The target was the phosphonate C-P lyase system protein PhnH from Hyphomicrobiales.

Target sequence: MNIASPPSLAPRPAPGTVHADAQAFRGLLRALSRPGEIVALAGRAEPACPLPPAVAAIAHCLLDFDTPVWLDAVFRVAAVRRYLELACAAPLAEEPGAASFALIGGVDAMPPLEAFRPGEPNDPDRSATLVLCVASLVGGSPVRLLGPGIKTSTTLSPEGLPAWFWPAWDRNSRSFPLGVDILVTDGACVVGLPRTTRRS

Starting nanobody, numbered sequentially: QVQLQESGGGLVQAGGSLRLSCAASGSTFSIFSMGWYRQAPGKQRELVAVIYSRFKFYADSVKGRFTISRDNAKNTVYLQMDSLRPEDTAVYYCNALVISDGPEDYWGQGTQVTVSS

All structures and binding effects described here were predicted by computation, not measured.

Trial 1 made p.Ser33Ala in the binder's CDR1, where the serine only grazed target Leu29. The mutation was predicted to make the binder bind no differently. Alanine grazed the same leucine, suggesting that the hydroxyl contributed little. The starting design remained the running best.

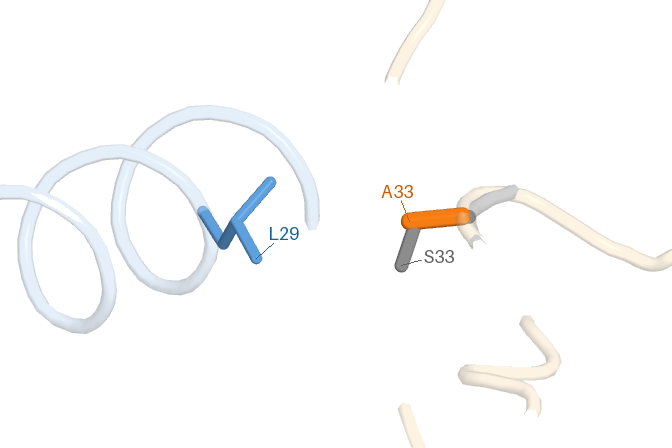
The p.Ser33Ala site beside target Leu29, with the old side chain gray, the new one orange and target residues blue. Dashes in these pictures mark polar contacts in a single prediction; only those that persist from model to model count as bonds in the text.

Trial 2 made p.Ile99Val in CDR3, where isoleucine rested against target Ser33 and Pro148. The mutation strengthened predicted binding and was kept. Valine held both contacts with one carbon fewer, and binder Arg70 gained a salt bridge to target Asp125. The smaller side chain may have let the binder settle more comfortably.

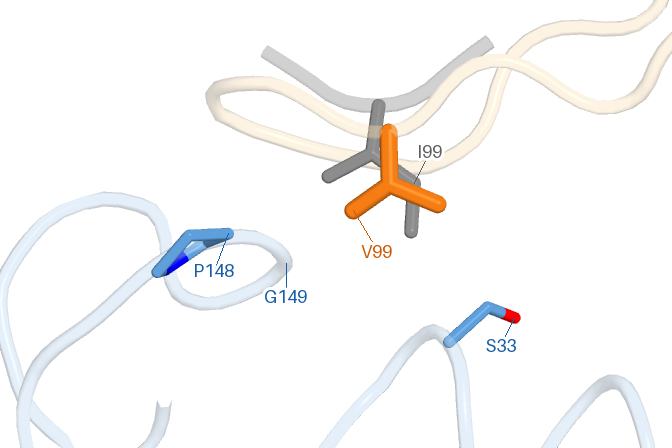
The p.Ile99Val site with target Ser33, Pro148 and Gly149.

Trial 3 made p.Phe57Leu in CDR2, where the ring lay against target helix residues Asp21, Ala22, Phe25 and Cys61. The variant was modelled as a severely compromised binder and was dropped. Leucine reached only Phe25, so covering this patch probably required the ring's broad face.

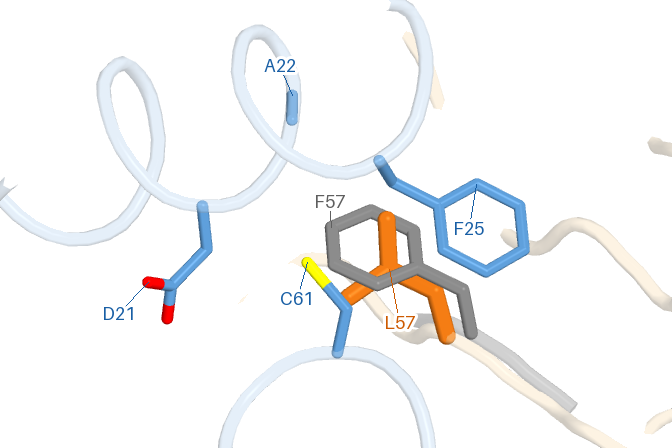
The p.Phe57Leu site with target Asp21, Ala22, Phe25 and Cys61.

Trial 4 made p.Gly102Glu in CDR3, where glycine brushed target Gly149. With it in place, the binder was predicted to outperform the running best, and replaced it. Glutamate packed against target Lys151. Added surface and complementary charge may both have helped, although no salt bridge appeared at this stage.

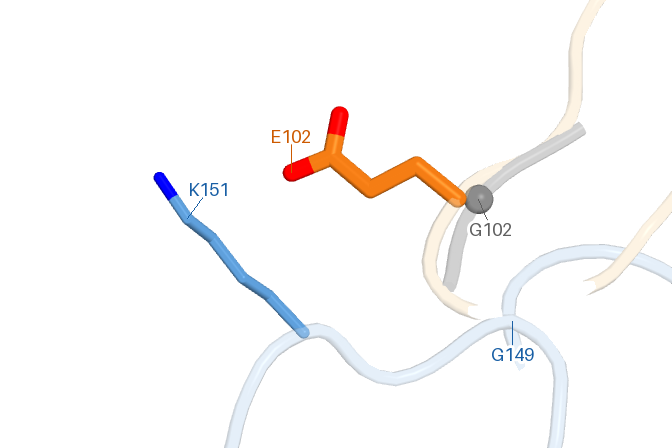
The p.Gly102Glu site with target Gly149 and Lys151.

Trial 5 made p.Pro103Met in CDR3, where proline sat against target Ser33 and Arg34. The mutation was notable for greatly impairing predicted binding, and was discarded. Methionine touched target Arg30 and Arg34, while binder Asp101 lost its backbone hydrogen bond to target Ile150 and binder Glu102 left target Lys151. Proline's rigidity had probably held the loop in position.

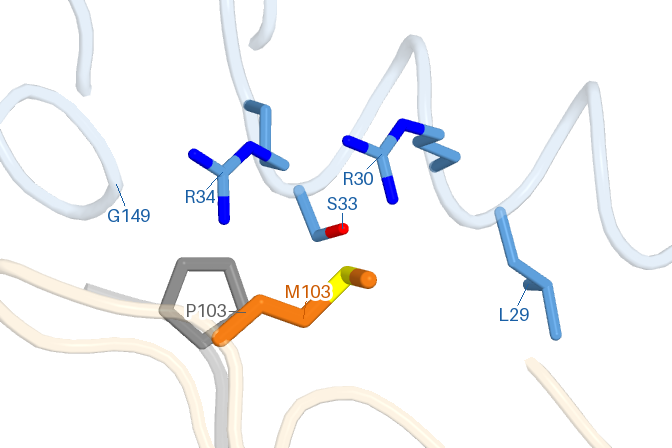
The p.Pro103Met site with target Arg30, Ser33 and Arg34.

Trial 6 made p.Phe32Tyr in CDR1, where phenylalanine contacted target Leu32 and Ser33. The mutation was predicted to make the binder bind worse and was not kept. Tyrosine retained only the Ser33 contact, perhaps because accommodating its hydroxyl drew the ring off the nonpolar leucine.

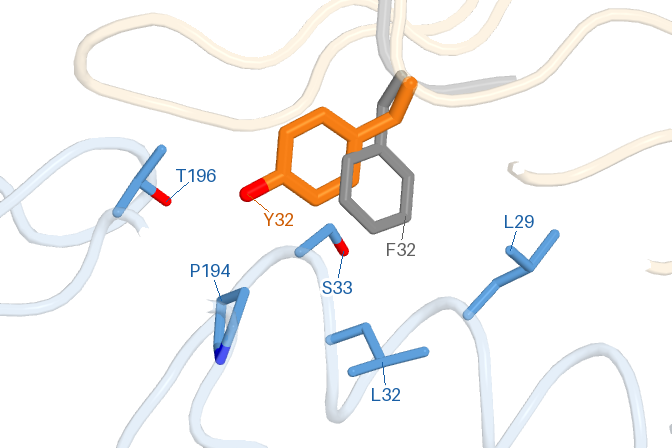
The p.Phe32Tyr site with target Leu29, Leu32 and Ser33.

Trial 7 made p.Asp101Asn/p.Pro103Lys in CDR3. The aspartate had formed backbone hydrogen bonds with target Gly149 and Ile150, and the proline had touched target Ser33 and Arg34. The pair greatly weakened predicted binding and was dropped. Neither new residue held a steady contact, and binder Ser100 and Glu102 lost their hold on target Gly149 and Lys151. Losing proline was a plausible cause, but the two effects were not separated.

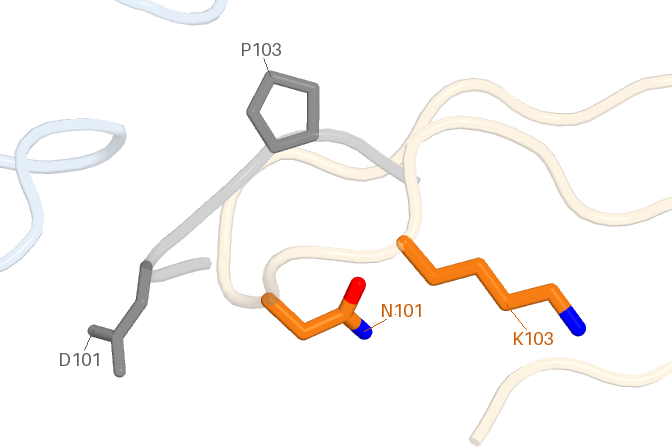
The p.Asp101Asn/p.Pro103Lys sites, with the old binder laid onto the new pose.

Trial 8 made p.Tyr52Arg in CDR2, where tyrosine leaned on target Leu29 and Leu32. The variant behaved as a much poorer binder in the prediction, so tyrosine stayed. Arginine left both leucines and only skimmed target Asp181. A charged group apparently could not replace the ring on this hydrophobic surface.

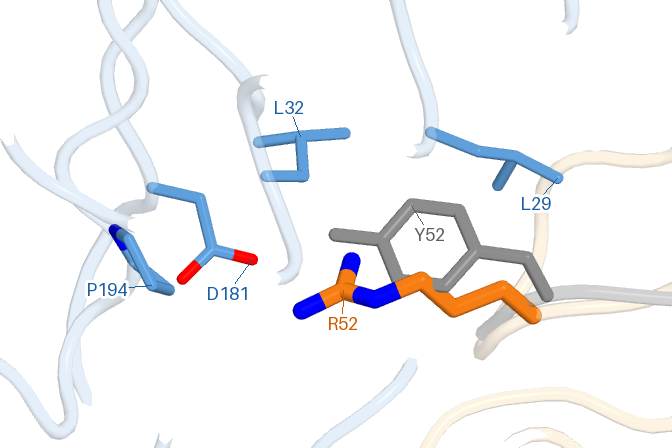
The p.Tyr52Arg site with target Leu29, Leu32 and Asp181.

Trial 9 made p.Phe57Leu again, now alongside binder Glu102, with the ring still covering target Asp21, Ala22, Phe25 and Cys61. With leucine in place, the binder was predicted to fall far below the running best and was discarded. Again only the Phe25 contact survived, which supported the need for a broad side chain.

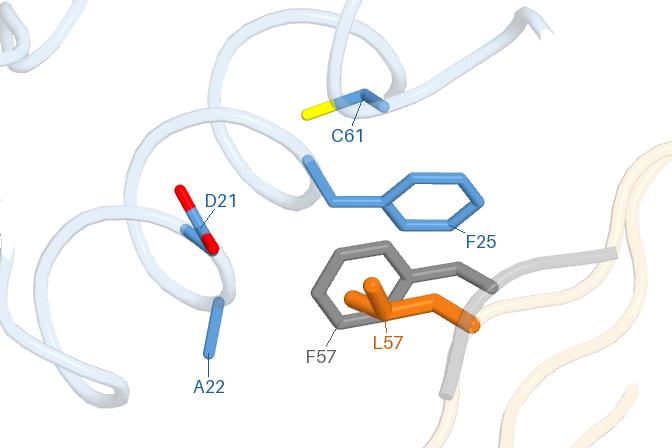
The p.Phe57Leu site among target Asp21, Ala22, Phe25 and Cys61.

Trial 10 made the reversion p.Val99Ile, where valine touched target Ser33 and Pro148. The mutation merited attention because it impaired predicted binding, and valine was retained. Isoleucine touched the same residues, so the contacts did not explain the difference, but the result agreed with trial 2.

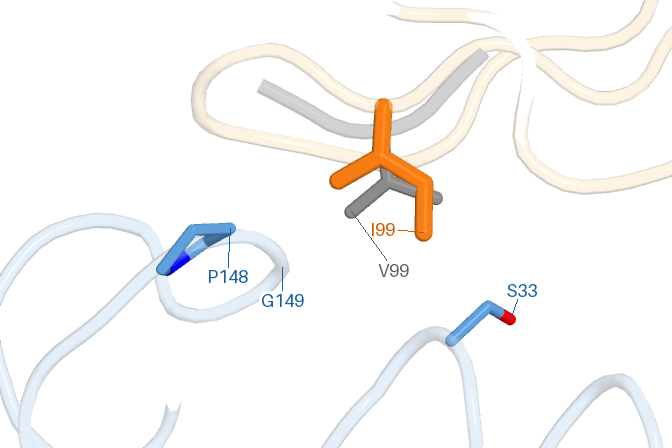
The p.Val99Ile site with target Ser33, Pro148 and Gly149.

Trial 11 made p.Phe32Leu/p.Arg54Ile. The CDR1 phenylalanine had contacted target Leu32 and Ser33. The CDR2 arginine had hydrogen-bonded to target Ser100 and the Asp66 backbone, and lay against target Asp125, near the like charge of Arg126. The pair was predicted to make the binder bind better and was carried forward. Leucine preserved both contacts, isoleucine packed against Asp125, and binder Ser53 gained a hydrogen bond to that aspartate's backbone. Relief of charge repulsion may have outweighed the lost hydrogen bonds, though neither mutation was tested alone.

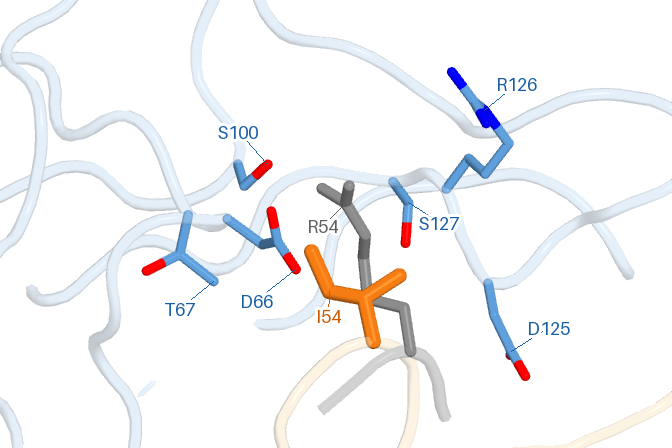
The p.Arg54Ile site with target Asp66, Ser100, Asp125 and Arg126.

Trial 12 made p.Ser53Lys in CDR2, where serine hydrogen-bonded to the backbone of target Asp125. The mutation strengthened computed binding and was kept. Lysine lay along Asp125, hydrogen-bonded to target Ser127 and Thr129, and formed a salt bridge with target Asp181. Its length probably brought the amine to partners beyond serine's reach, outweighing repulsion from nearby target Arg195.

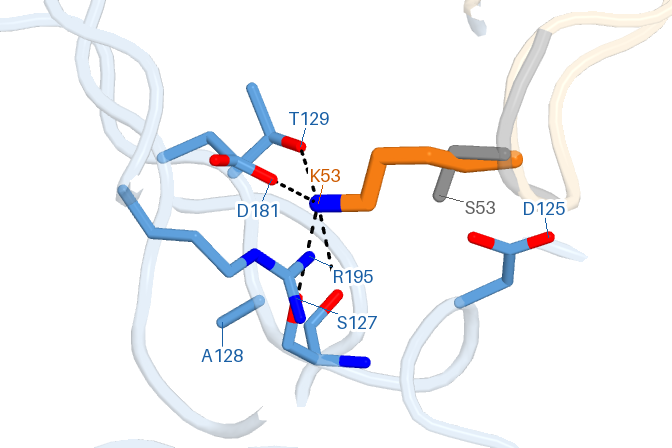
The p.Ser53Lys site with target Asp125, Ser127, Thr129, Asp181 and Arg195.

Trial 13 made p.Ser100Ile in CDR3, where serine shared a backbone hydrogen bond with target Gly149. The variant was modelled as equivalent to the running best and was not adopted. Isoleucine lost that bond and made only glancing contact with target Pro148 and Gly149, suggesting that the bond alone was not decisive.

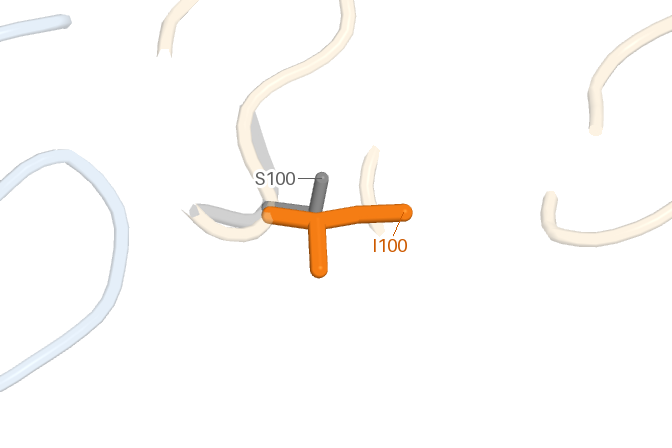
The p.Ser100Ile site on the binder.

Trial 14 made p.Phe57Ile/p.Asp101Tyr. The phenylalanine had covered target Asp21, Ala22, Phe25 and Cys61, and the aspartate's backbone had bonded to target Gly149. With both in place, the binder was predicted to underperform the running best and was dropped. Tyrosine kept the backbone bond and added packing and a hydrogen bond to target Lys151, but isoleucine reached only Phe25. That resemblance to p.Phe57Leu made the missing ring the likelier cause.

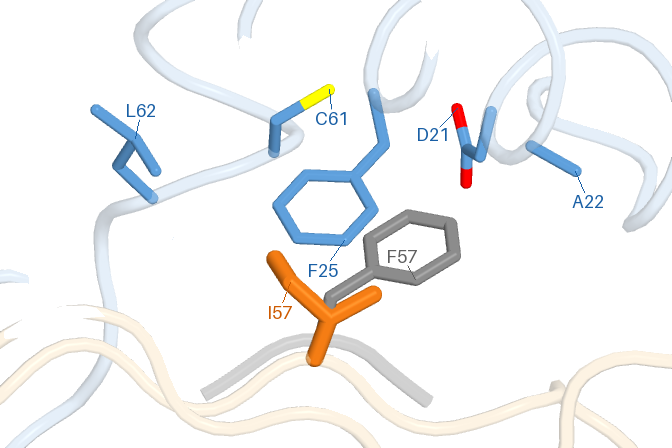
The p.Phe57Ile site with target Asp21, Ala22, Phe25, Cys61 and Leu62.

Trial 15 made p.Pro103Leu, where proline rested on target Ser33 and Arg34. The mutation was of interest because it sharply impaired predicted binding, and proline stayed. Leucine scarcely reached either residue, and binder Asp101 lost its backbone bond to target Gly149. As with methionine, hydrophobic bulk seemed no substitute for proline's shape.

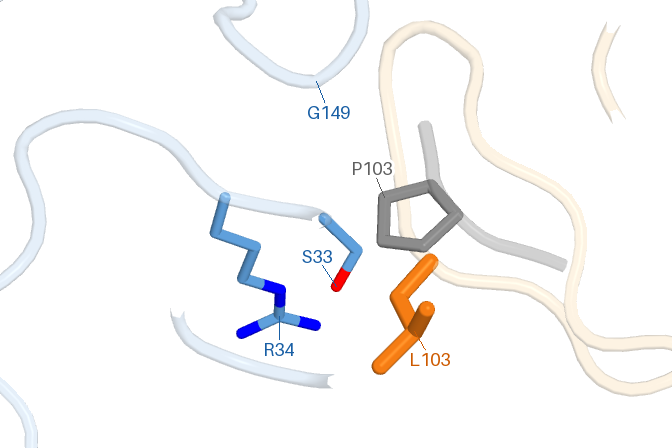
The p.Pro103Leu site with target Ser33, Arg34 and Gly149.

Trial 16 made p.Asp101Ser, where aspartate bonded backbone to backbone with target Gly149. The mutation made no appreciable difference to predicted binding and was not adopted. Serine preserved the bond, which presumably depended little on the side chain.

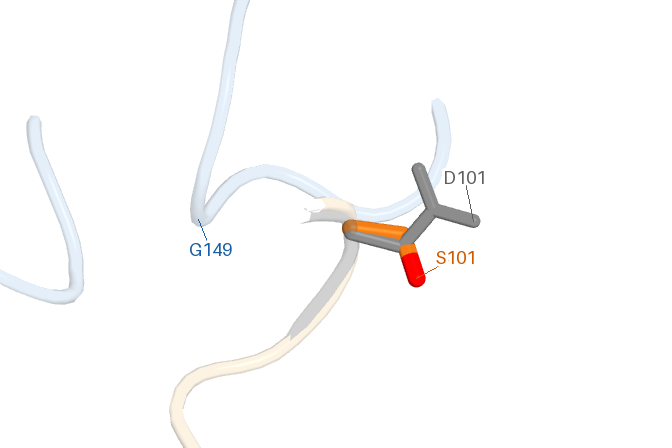
The p.Asp101Ser site with target Gly149.

The best design overall came from trial 12. It carried p.Phe32Leu/p.Ser53Lys/p.Arg54Ile/p.Ile99Val/p.Gly102Glu and was predicted to bind far better than the starting nanobody, with a confidently modelled interface.

Final sequence: QVQLQESGGGLVQAGGSLRLSCAASGSTFSILSMGWYRQAPGKQRELVAVIYKIFKFYADSVKGRFTISRDNAKNTVYLQMDSLRPEDTAVYYCNALVVSDEPEDYWGQGTQVTVSS

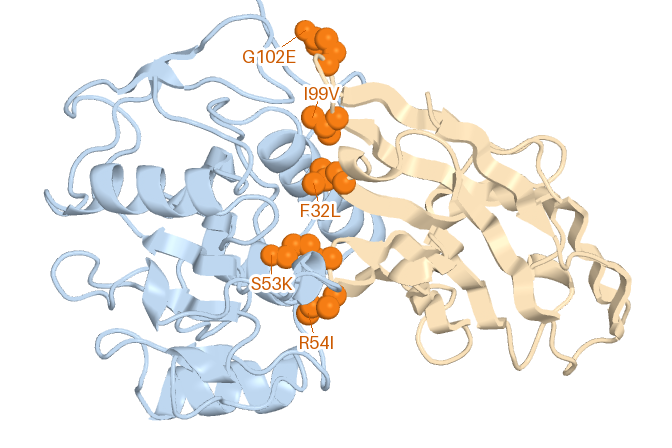
The whole final complex, with the target pale blue, the binder pale orange and side chains that differ from the start as orange spheres.

In CDR2, the predictions favored aromatic rings against the target's helices: binder Phe57 over target Asp21, Ala22, Phe25 and Cys61, and binder Tyr52 on target Leu32. Binder Phe55, never varied, added packing around target Leu62 and Phe101. Binder position 53 favored a long, positive lysine that reached target Ser127, Thr129 and Asp181. Aliphatic residues at binder positions 32 and 54 were favored as a pair.

In CDR3, the predictions favored a compact Val99 against target Ser33 and Pro148, a rigid Pro103 against target Ser33 and Arg34, and an acidic Glu102, which in the final model formed a salt bridge with target Arg34. Binder positions 100 and 101 met the target through their backbones, and each tolerated the substitution tried there alone. The changes to avoid, on these predictions, were replacing Pro103, trading the ring at 57 for a branched chain or the ring at 52 for arginine, adding a hydroxyl to the ring at 32, and enlarging Val99 to isoleucine.